Antibody variants against a TIGR02450 family Trp-rich protein

The target is a TIGR02450 family Trp-rich protein from Pseudomonadota. Its site consists mostly of strands and loops that mix charged and nonpolar side chains.

Target sequence: MDAMTTKPAPVPRLSPRKLRLSKWTAVAPSNKEKHFLVVELVEPVREGGVVEEIVLEAVHSRRRQTMPWRALTDAASWRQGWL

Starting antibody Fv, heavy and light variable domains: VH: EVQLVQSGAEVKKPGASVKVSCKASGYTFTRYYMHWVRQAPGQGLEWIGGINPEDGETKYRRKFQGRVTMTADTSTSTVYMELSSLRSEDTAVYYCTRGTSTNSASALYYWGQGTLVTVSS VL: DVQVTQSPSSLSASVGDRVTITCRSSQSYYSGPFNSGVSWYLHKPGKAPQLLIYGANWRFSGVPDRFSGSGSGTDFTLTISSLQPEDFATYYCLQTYSGTFTFGQGTKVEIK

Predicted complex (target, then binder):
């Protein structure tokens, strides 16, 4: 198990405007939900403001979660791509 | 800026109906569920139901099923909640509140100012 | 239906105190990478409720750092690390299950 986690985890700093349709893998999947897709950027609180949140969809179940996009930078939870 | 502006206070007799409106602005109206929550005097918050403004799909708390109807008018970015067969225990402040793009895994992000509905004989 | 119970129902505290409120549900909302958790609200008389925490531990935009959330499964906690005068209010947790929403009964935080 540990050998699978020794791969370098750094991804470029995320740009939220580029996250739509990006692919993600849960490091510790459960409920058959391993692969995820960013399906939406949540409209900013203020017109012209920065995107703070995204909608992440589990590919298998189609369940969706609104979350801060910065949660994806937690390498203990997420890897970019469908691995 | 997200804003939810509700219609004014209502006074009703038992057995009547009330229809409260909630006009939304500052976001794409059809992308997010709208919910209704009430608080009766001395009581906690109680979820009534929600509507997807895009297709009109609704979900109601079981105790309101058959007495509540929620509708959305996309041309005016307005949702409505109608509660029929009113009783004194329906006296409450009614809030509209915007959720997420789904009815699962949800939070209630923005709230209207509230509408007092008083049911008295 | 899901039962959601907050503890305590009320408490008295002073400015500067650390306050902890718990929320327990009869059903586990599924956790893991897809953690929908509990959301937490502050409600003052005459005002609309305000979202504080969602997804169990994510602070909503503009919410002060003294508010934090934790928990998973059926047990969740809201912590106010150093109570301020504006924090005297009633707090609610909210859980979603099968598209329905259930509030806890509320916790009133009063000045000692």
């Amino acid at each position: 198990m540990d050998a699978m986690t020794t791969k370098p985890a750094p991804v470029p700093r995320l740009s939220p405007r580029k996250l739509r349709l990006s692919k993600w893998t849960a490091v510790a999947p459960s409920n058959k939900e391993k692969h995820f897709l960013v399906v939406e950027l949540v409209e900013p609180v203020r017109e012209g403001g920065v995107v703070e949140e995204i909608v992440l969809e589990a590919v298998h179940s189609r369940r969706r979660q609104t979350m801060p996009w910065r949660a994806l930078t937690d390498a203990a939870s997420w890897r970019q791509g469908w691995l | 800026e997200v804003q939810l502006v509700q219609s004014g206070a209502e006074v009703k007799k038992p057995g009547a109906s009330v229809k409260v409106s909630c006009k939304a602005s500052g976001y794409t109206f059809t992308r997010y569920y709208m919910h209704w929550v009430r608080q009766a005097p001395g009581q906690g918050l109680e979820w009534i139901g929600g509507i997807n403004p895009e297709d009109g799909e609704t979900k109601y708390r079981r105790k309101f099923q058959g007495r509540v109807t929620m509708t959305a008018d996309t041309s005016t970015s307005t949702v409505y909640m109608e509660l029929s067969s009113l009783r004194s225990e329906d006296t409450a402040v009614y809030y509209c509140t915007r959720g997420t793009s789904t009815n699962s895994a949800s939070a209630l992000y923005y709230w209207g100012q509230g509408t007092l509905v008083t049911v008295s004989s | 239906d899901v039962q959601v119970t907050q503890s305590p129902s009320s408490l008295s505290a002073s400015v500067g105190d650390r306050v902890t409120i718990t929320c327990r549900s009869s059903q586990s909302y599924y956790s893991g990478p897809f953690n929908s958790g509990v959301s937490w609200y502050l409600h003052k008389p005459g005002k609309a409720p305000q979202l504080l925490i969602y997804g169990a531990n994510w602070r909503f935009s503009g919410v002060p750092d003294r508010f934090s959330g934790s928990g998973s499964g059926t047990d969740f906690t809201l912590t106010i690390s150093s109570l301020q005068p504006e924090d005297f209010a009633t707090y609610y947790c909210l859980q979603t299950y099968s598209g329905t929403f259930t509030f806890g009964q509320g916790t009133k935080v009063e000045i000692k």

All structures and binding effects described here are computed, and none is measured. Numbering is sequential along each chain, and antibody residues are marked heavy or light. Each mutant is built on and compared with the current lead, initially the starting design.

1. What does heavy S104T, which adds a methyl group in CDR-H3, do to binding? Result: Predicted affinity is about the same, and the mutation is not kept. Serine only grazes target R64, whereas threonine hydrogen bonds to its backbone. Light S31 meanwhile loses a backbone hydrogen bond to target S30, so the changes may cancel.

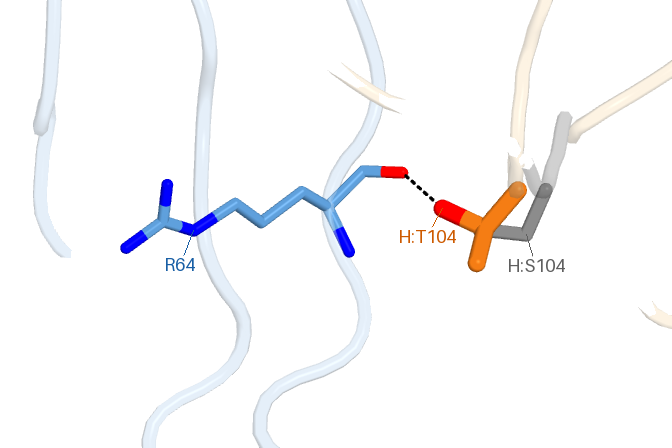
Heavy S104T beside target R64, with the old side chain gray, the new one orange and the target blue, as in every close-up. The close-ups each come from a single predicted structure, whose polar contacts are dashed; the text follows the consensus of the predictions, so the two can differ.

2. How does heavy S101D, an acidic substitution in CDR-H3, fare? Result: It is expected to hurt, and the current lead stands. Serine hydrogen bonds to target E40, while the mutant cannot be placed reliably on the target. Repulsion between aspartate and that glutamate is a plausible cause.

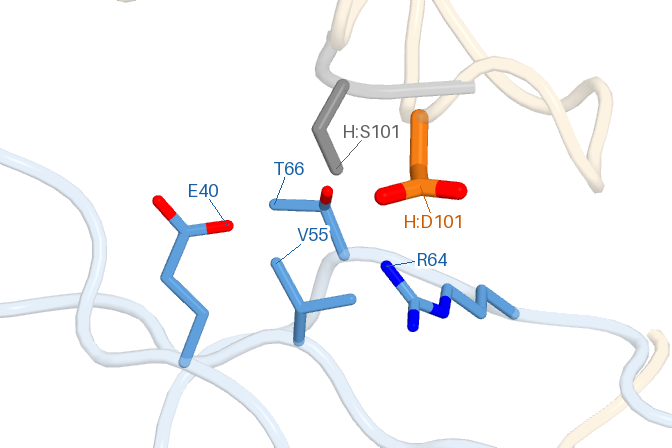
Heavy S101D with target E40, V55, R64 and T66.

3. What follows when light F34S trades a ring for a hydroxyl in CDR-L1? Result: Predicted affinity decreases, so phenylalanine stays. Its ring lies against target F36, L56, R63, R64 and Q65. The mutant's binding geometry is uncertain, but serine is probably too small and polar to cover this patch.

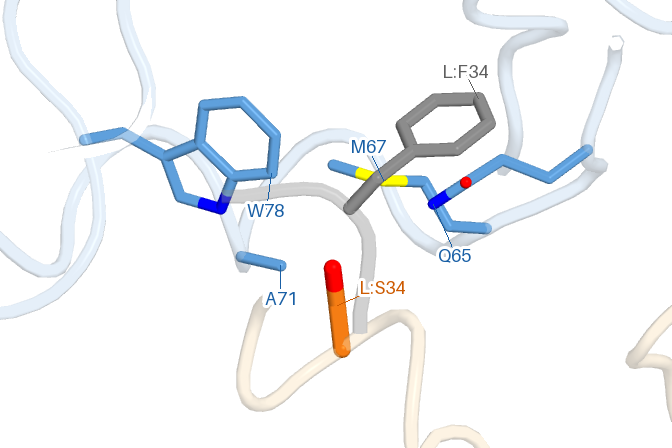
Light F34S, with the old binder overlaid on the new pose, and target Q65, M67, A71 and W78.

4. What is the effect of heavy S101P, which puts a proline in CDR-H3? Result: The predicted gain is large, and this mutant becomes the current lead. The hydrogen bond to target E40 gives way to packing against target V42, V55 and T66, and heavy A105 gains a backbone hydrogen bond with target R64. The nonpolar ring appears to suit the two valines, and it may also steady the loop.

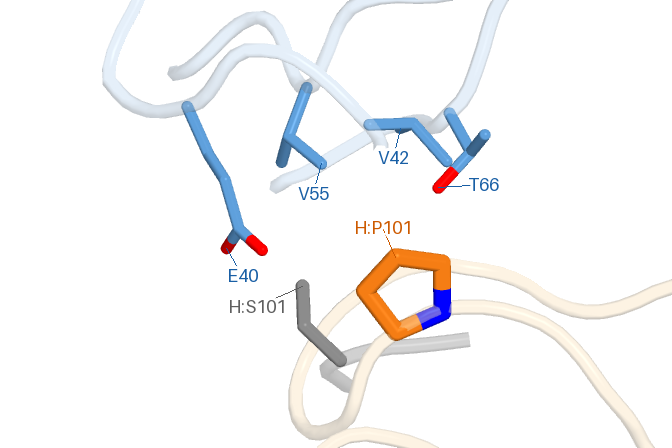
Heavy S101P among target E40, V42, V55 and T66.

5. Does light W58V, a smaller hydrophobic residue in CDR-L2, change binding? Result: Predicted affinity decreases sharply, and the mutation is dropped. Tryptophan spans target Q65, M67, P68 and A71, whereas the valine mutant has no dependable pose. A short, branched side chain probably cannot replace the broad indole face.

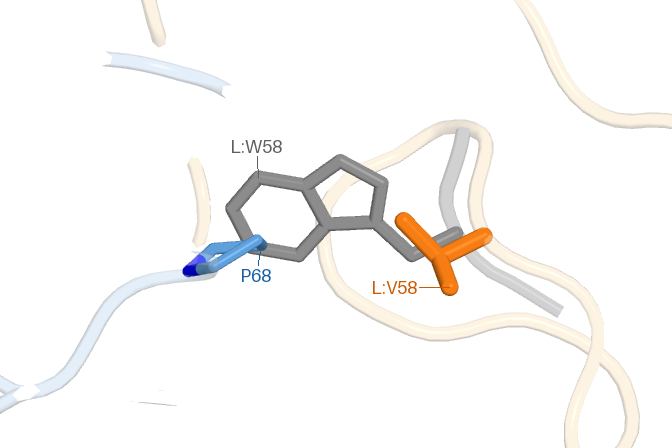
Light W58V near target P68, with the old binder overlaid on the new pose.

6. How does light F34L, an aromatic-to-aliphatic swap in CDR-L1, compare? Result: Predicted binding is essentially unchanged, and the current lead keeps phenylalanine. Leucine retains contact with target F36, L56, Q65 and W78 but gives up target E33, A58, R63 and R64. Neighbouring light P33 gains packing against target A26 and F36, which may compensate.

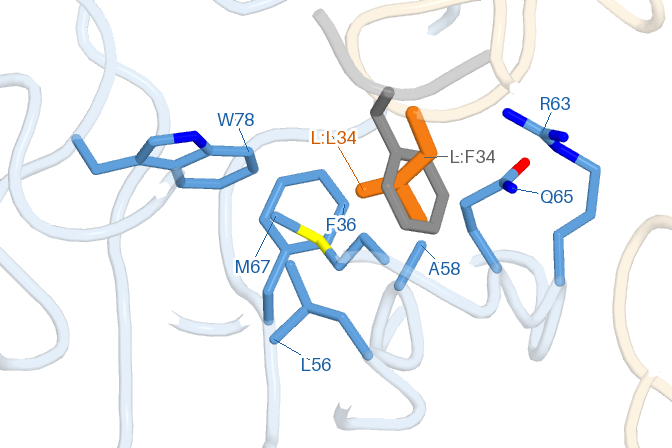
Light F34L with target F36, L56, A58, R63, Q65, M67 and W78.

7. What happens when heavy P101L puts a longer, more flexible residue in CDR-H3? Result: There is a predicted loss, so proline remains. Proline meets target V42, V55 and T66, but leucine keeps only the first of these. Both are nonpolar, which suggests that proline's compact shape or backbone constraint also matters.

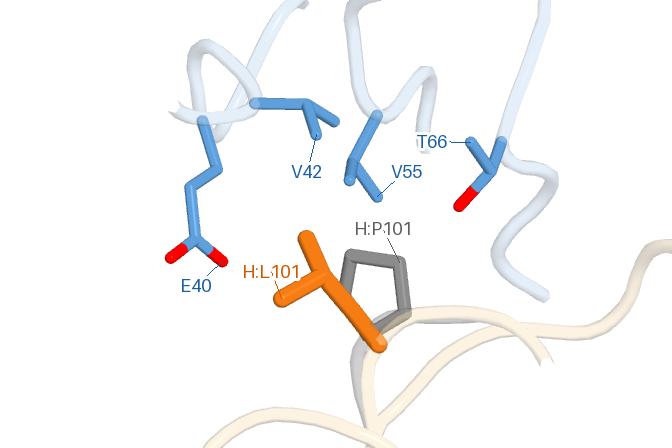
Heavy P101L with target E40, V42, V55 and T66.

8. What comes of removing a CDR-H3 hydroxyl with heavy Y109F? Result: Predicted affinity increases, making heavy S101P + Y109F the current lead. The ring loses its hydrogen bond to target E53 but still rests against that residue and now meets target T66 too. Heavy V2 also gains packing and a backbone hydrogen bond with target V45. The added contacts may outweigh a polar bond that has to compete with water.

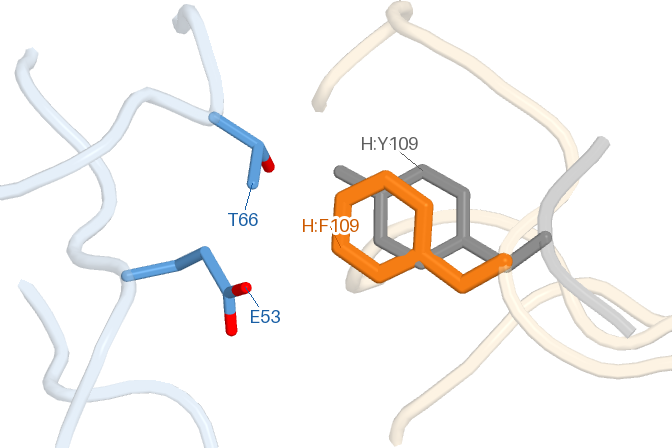
Heavy Y109F beside target E53 and T66.

9. How does heavy T28I, a nonpolar replacement in CDR-H1, perform? Result: It is expected to hurt and is set aside. Threonine hydrogen bonds to target E43 through both backbone and side chain, while isoleucine merely leans on it. A hydrocarbon is likely a poor substitute for those bonds to a carboxylate.

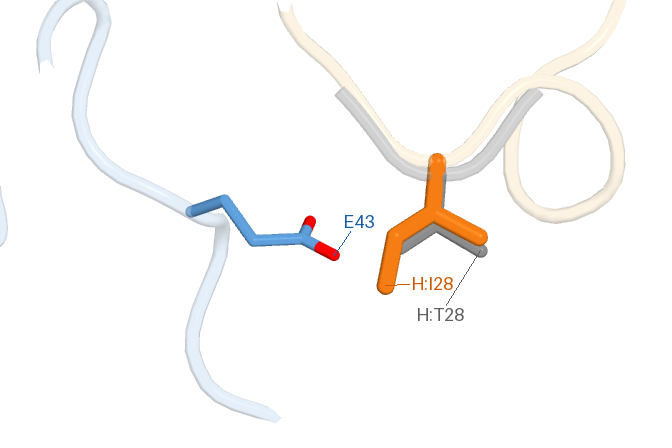
Heavy T28I beside target E43.

10. What does heavy N103K do by adding a positive charge to CDR-H3? Result: It is expected to help, and heavy S101P + N103K + Y109F becomes the current lead. Asparagine scarcely reaches target R64, whereas lysine lies against it. Both partners are now positive, so any direct benefit probably comes from lysine's long hydrocarbon stem. Light Y30 also gains hydrogen bonds to the backbone and side chain of target S30, which may contribute.

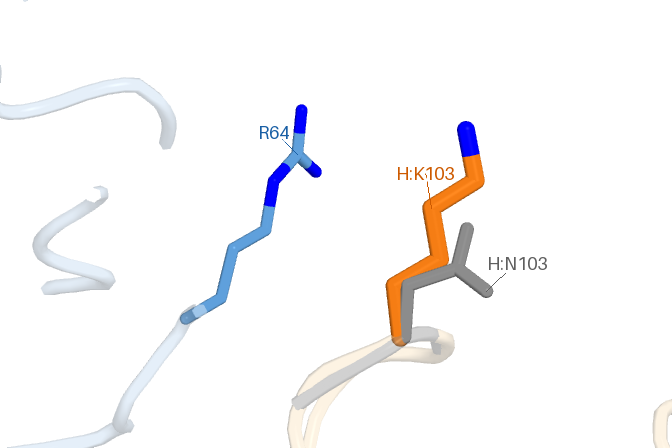
Heavy N103K beside target R64.

11. What if heavy Y32T keeps a hydroxyl in CDR-H1 but removes the ring? Result: A large predicted loss follows, and tyrosine is retained. Tyrosine packs against target V42 and E43 and hydrogen bonds to the latter's backbone and side chain. Threonine makes no lasting contact, presumably because it is too short. The salt bridge from heavy E1 to target R46 also disappears.

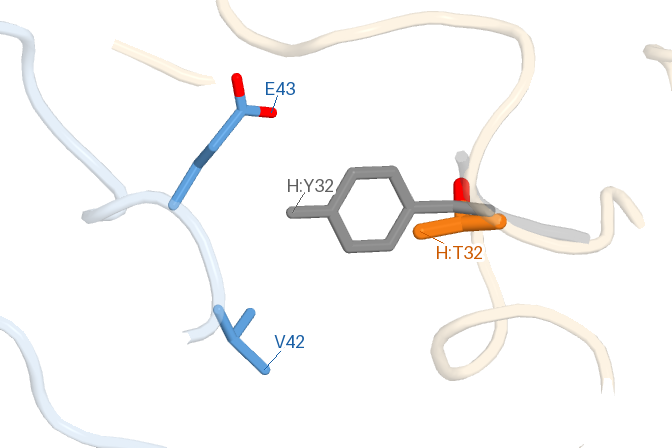
Heavy Y32T with target V42 and E43.

12. How does light F34S in CDR-L1 behave on the current lead? Result: Predicted affinity decreases, and the mutation is again left out. Serine hydrogen bonds to target R63 but surrenders the ring's packing against target F36, L56, R63, R64 and Q65. Light Y30 also loses its bonds to target S30. One new polar contact apparently cannot repay these losses.

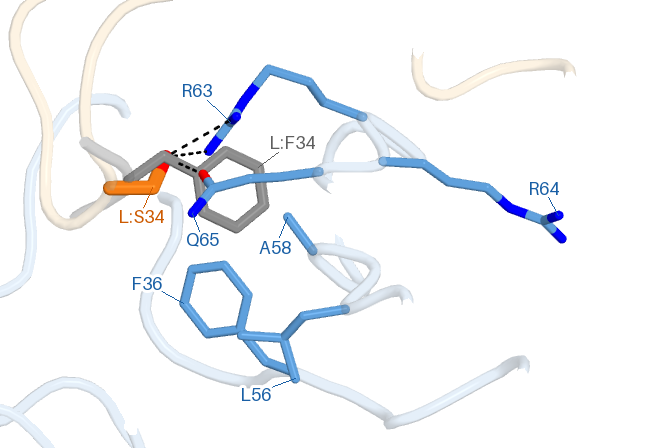
Light F34S with target F36, L56, A58, R63, R64 and Q65.

13. What is the outcome of light G32R, which adds a long, charged side chain to CDR-L1? Result: It is expected to hurt greatly, so glycine stays. Glycine only brushes target S30, E33 and R63, and arginine finds no stable partner. The bonds from light Y30 to target S30 vanish, as does the salt bridge from heavy E1 to target R46. Glycine may permit a loop shape that arginine disturbs.

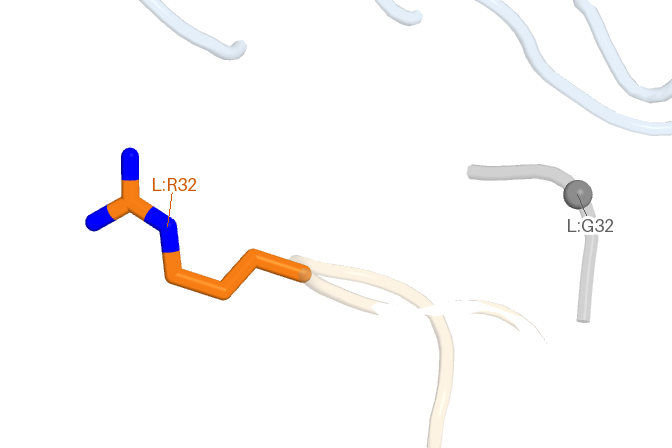
Light G32R, with the old binder overlaid on the new pose and no target residue near enough to draw.

14. And how does light F34L in CDR-L1 fare on the current lead? Result: This time the predicted loss is large, and phenylalanine is kept. Leucine still meets target F36, L56, R63 and Q65, losing only target R64. Elsewhere, heavy Y32 leaves target V42, heavy S104 leaves target Q65, and light Y30 loses its bond to the backbone of target S30. These contacts do not fully explain the contrast with mutant 6, but tolerance for leucine seems to depend on the rest of the antibody.

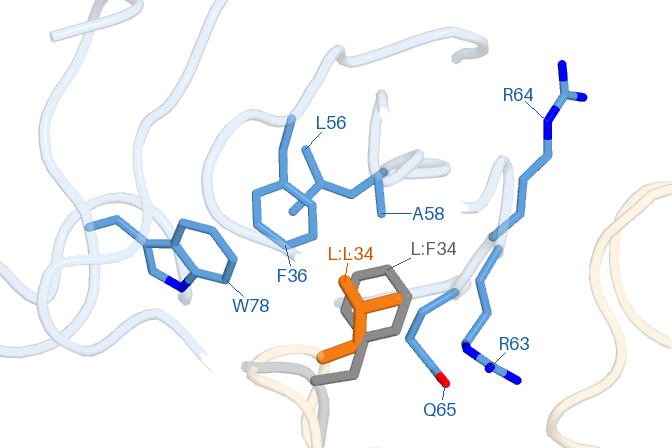
Light F34L with target F36, L56, A58, R63, R64, Q65 and W78.

15. What does heavy T100Y, a new aromatic ring in CDR-H3, bring? Result: Predicted affinity decreases steeply, and the current lead is unchanged. Threonine sits against target T66, and no trustworthy pose emerges with tyrosine. Crowding is a possible cause, though there are no contacts to confirm it.

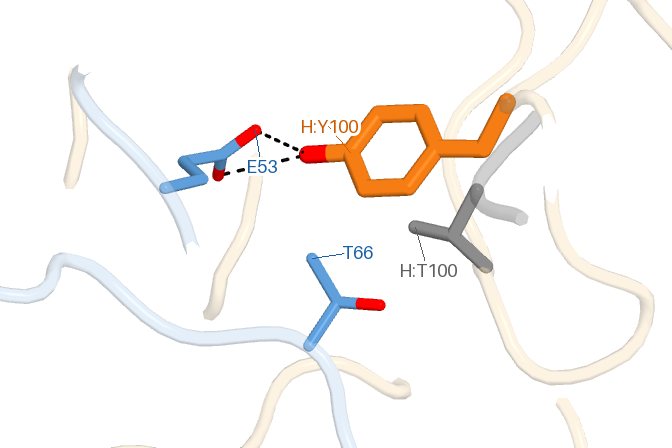
Heavy T100Y with target E53 and T66.

The best design overall is mutant 10, heavy S101P + N103K + Y109F. It has a confidently modelled interface and a large predicted gain over the start.

Final sequence: VH: EVQLVQSGAEVKKPGASVKVSCKASGYTFTRYYMHWVRQAPGQGLEWIGGINPEDGETKYRRKFQGRVTMTADTSTSTVYMELSSLRSEDTAVYYCTRGTPTKSASALFYWGQGTLVTVSS VL: DVQVTQSPSSLSASVGDRVTITCRSSQSYYSGPFNSGVSWYLHKPGKAPQLLIYGANWRFSGVPDRFSGSGSGTDFTLTISSLQPEDFATYYCLQTYSGTFTFGQGTKVEIK

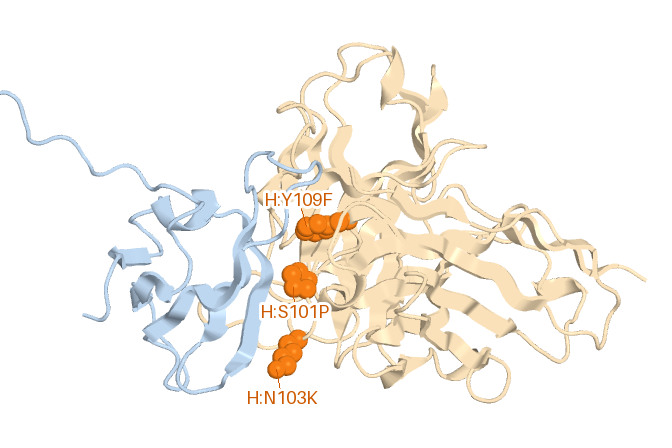
The whole final complex, with the target pale blue, the binder pale orange and the side chains that differ from the start as orange spheres.

Against this target, the predictions favor close packing from CDR-H3: proline at heavy 101 against target V42, V55 and T66, phenylalanine at heavy 109 against target E53 and T66, lysine at heavy 103 along target R64, and a small threonine at heavy 100. Around target E43 they favor hydrogen bond donors, supplied by heavy T28 and Y32. In the light chain they favor broad aromatic faces, with light F34 over target F36 and L56 and light W58 over target M67 and P68, together with glycine at light 32.

They disfavor an acid or leucine in place of heavy P101, a bulky ring at heavy 100, arginine at light 32 and loss of the bonds to target E43. Shrinking heavy Y32, light F34 or light W58 is also expected to hurt, with leucine at light 34 tolerated in only one of the two backgrounds tried.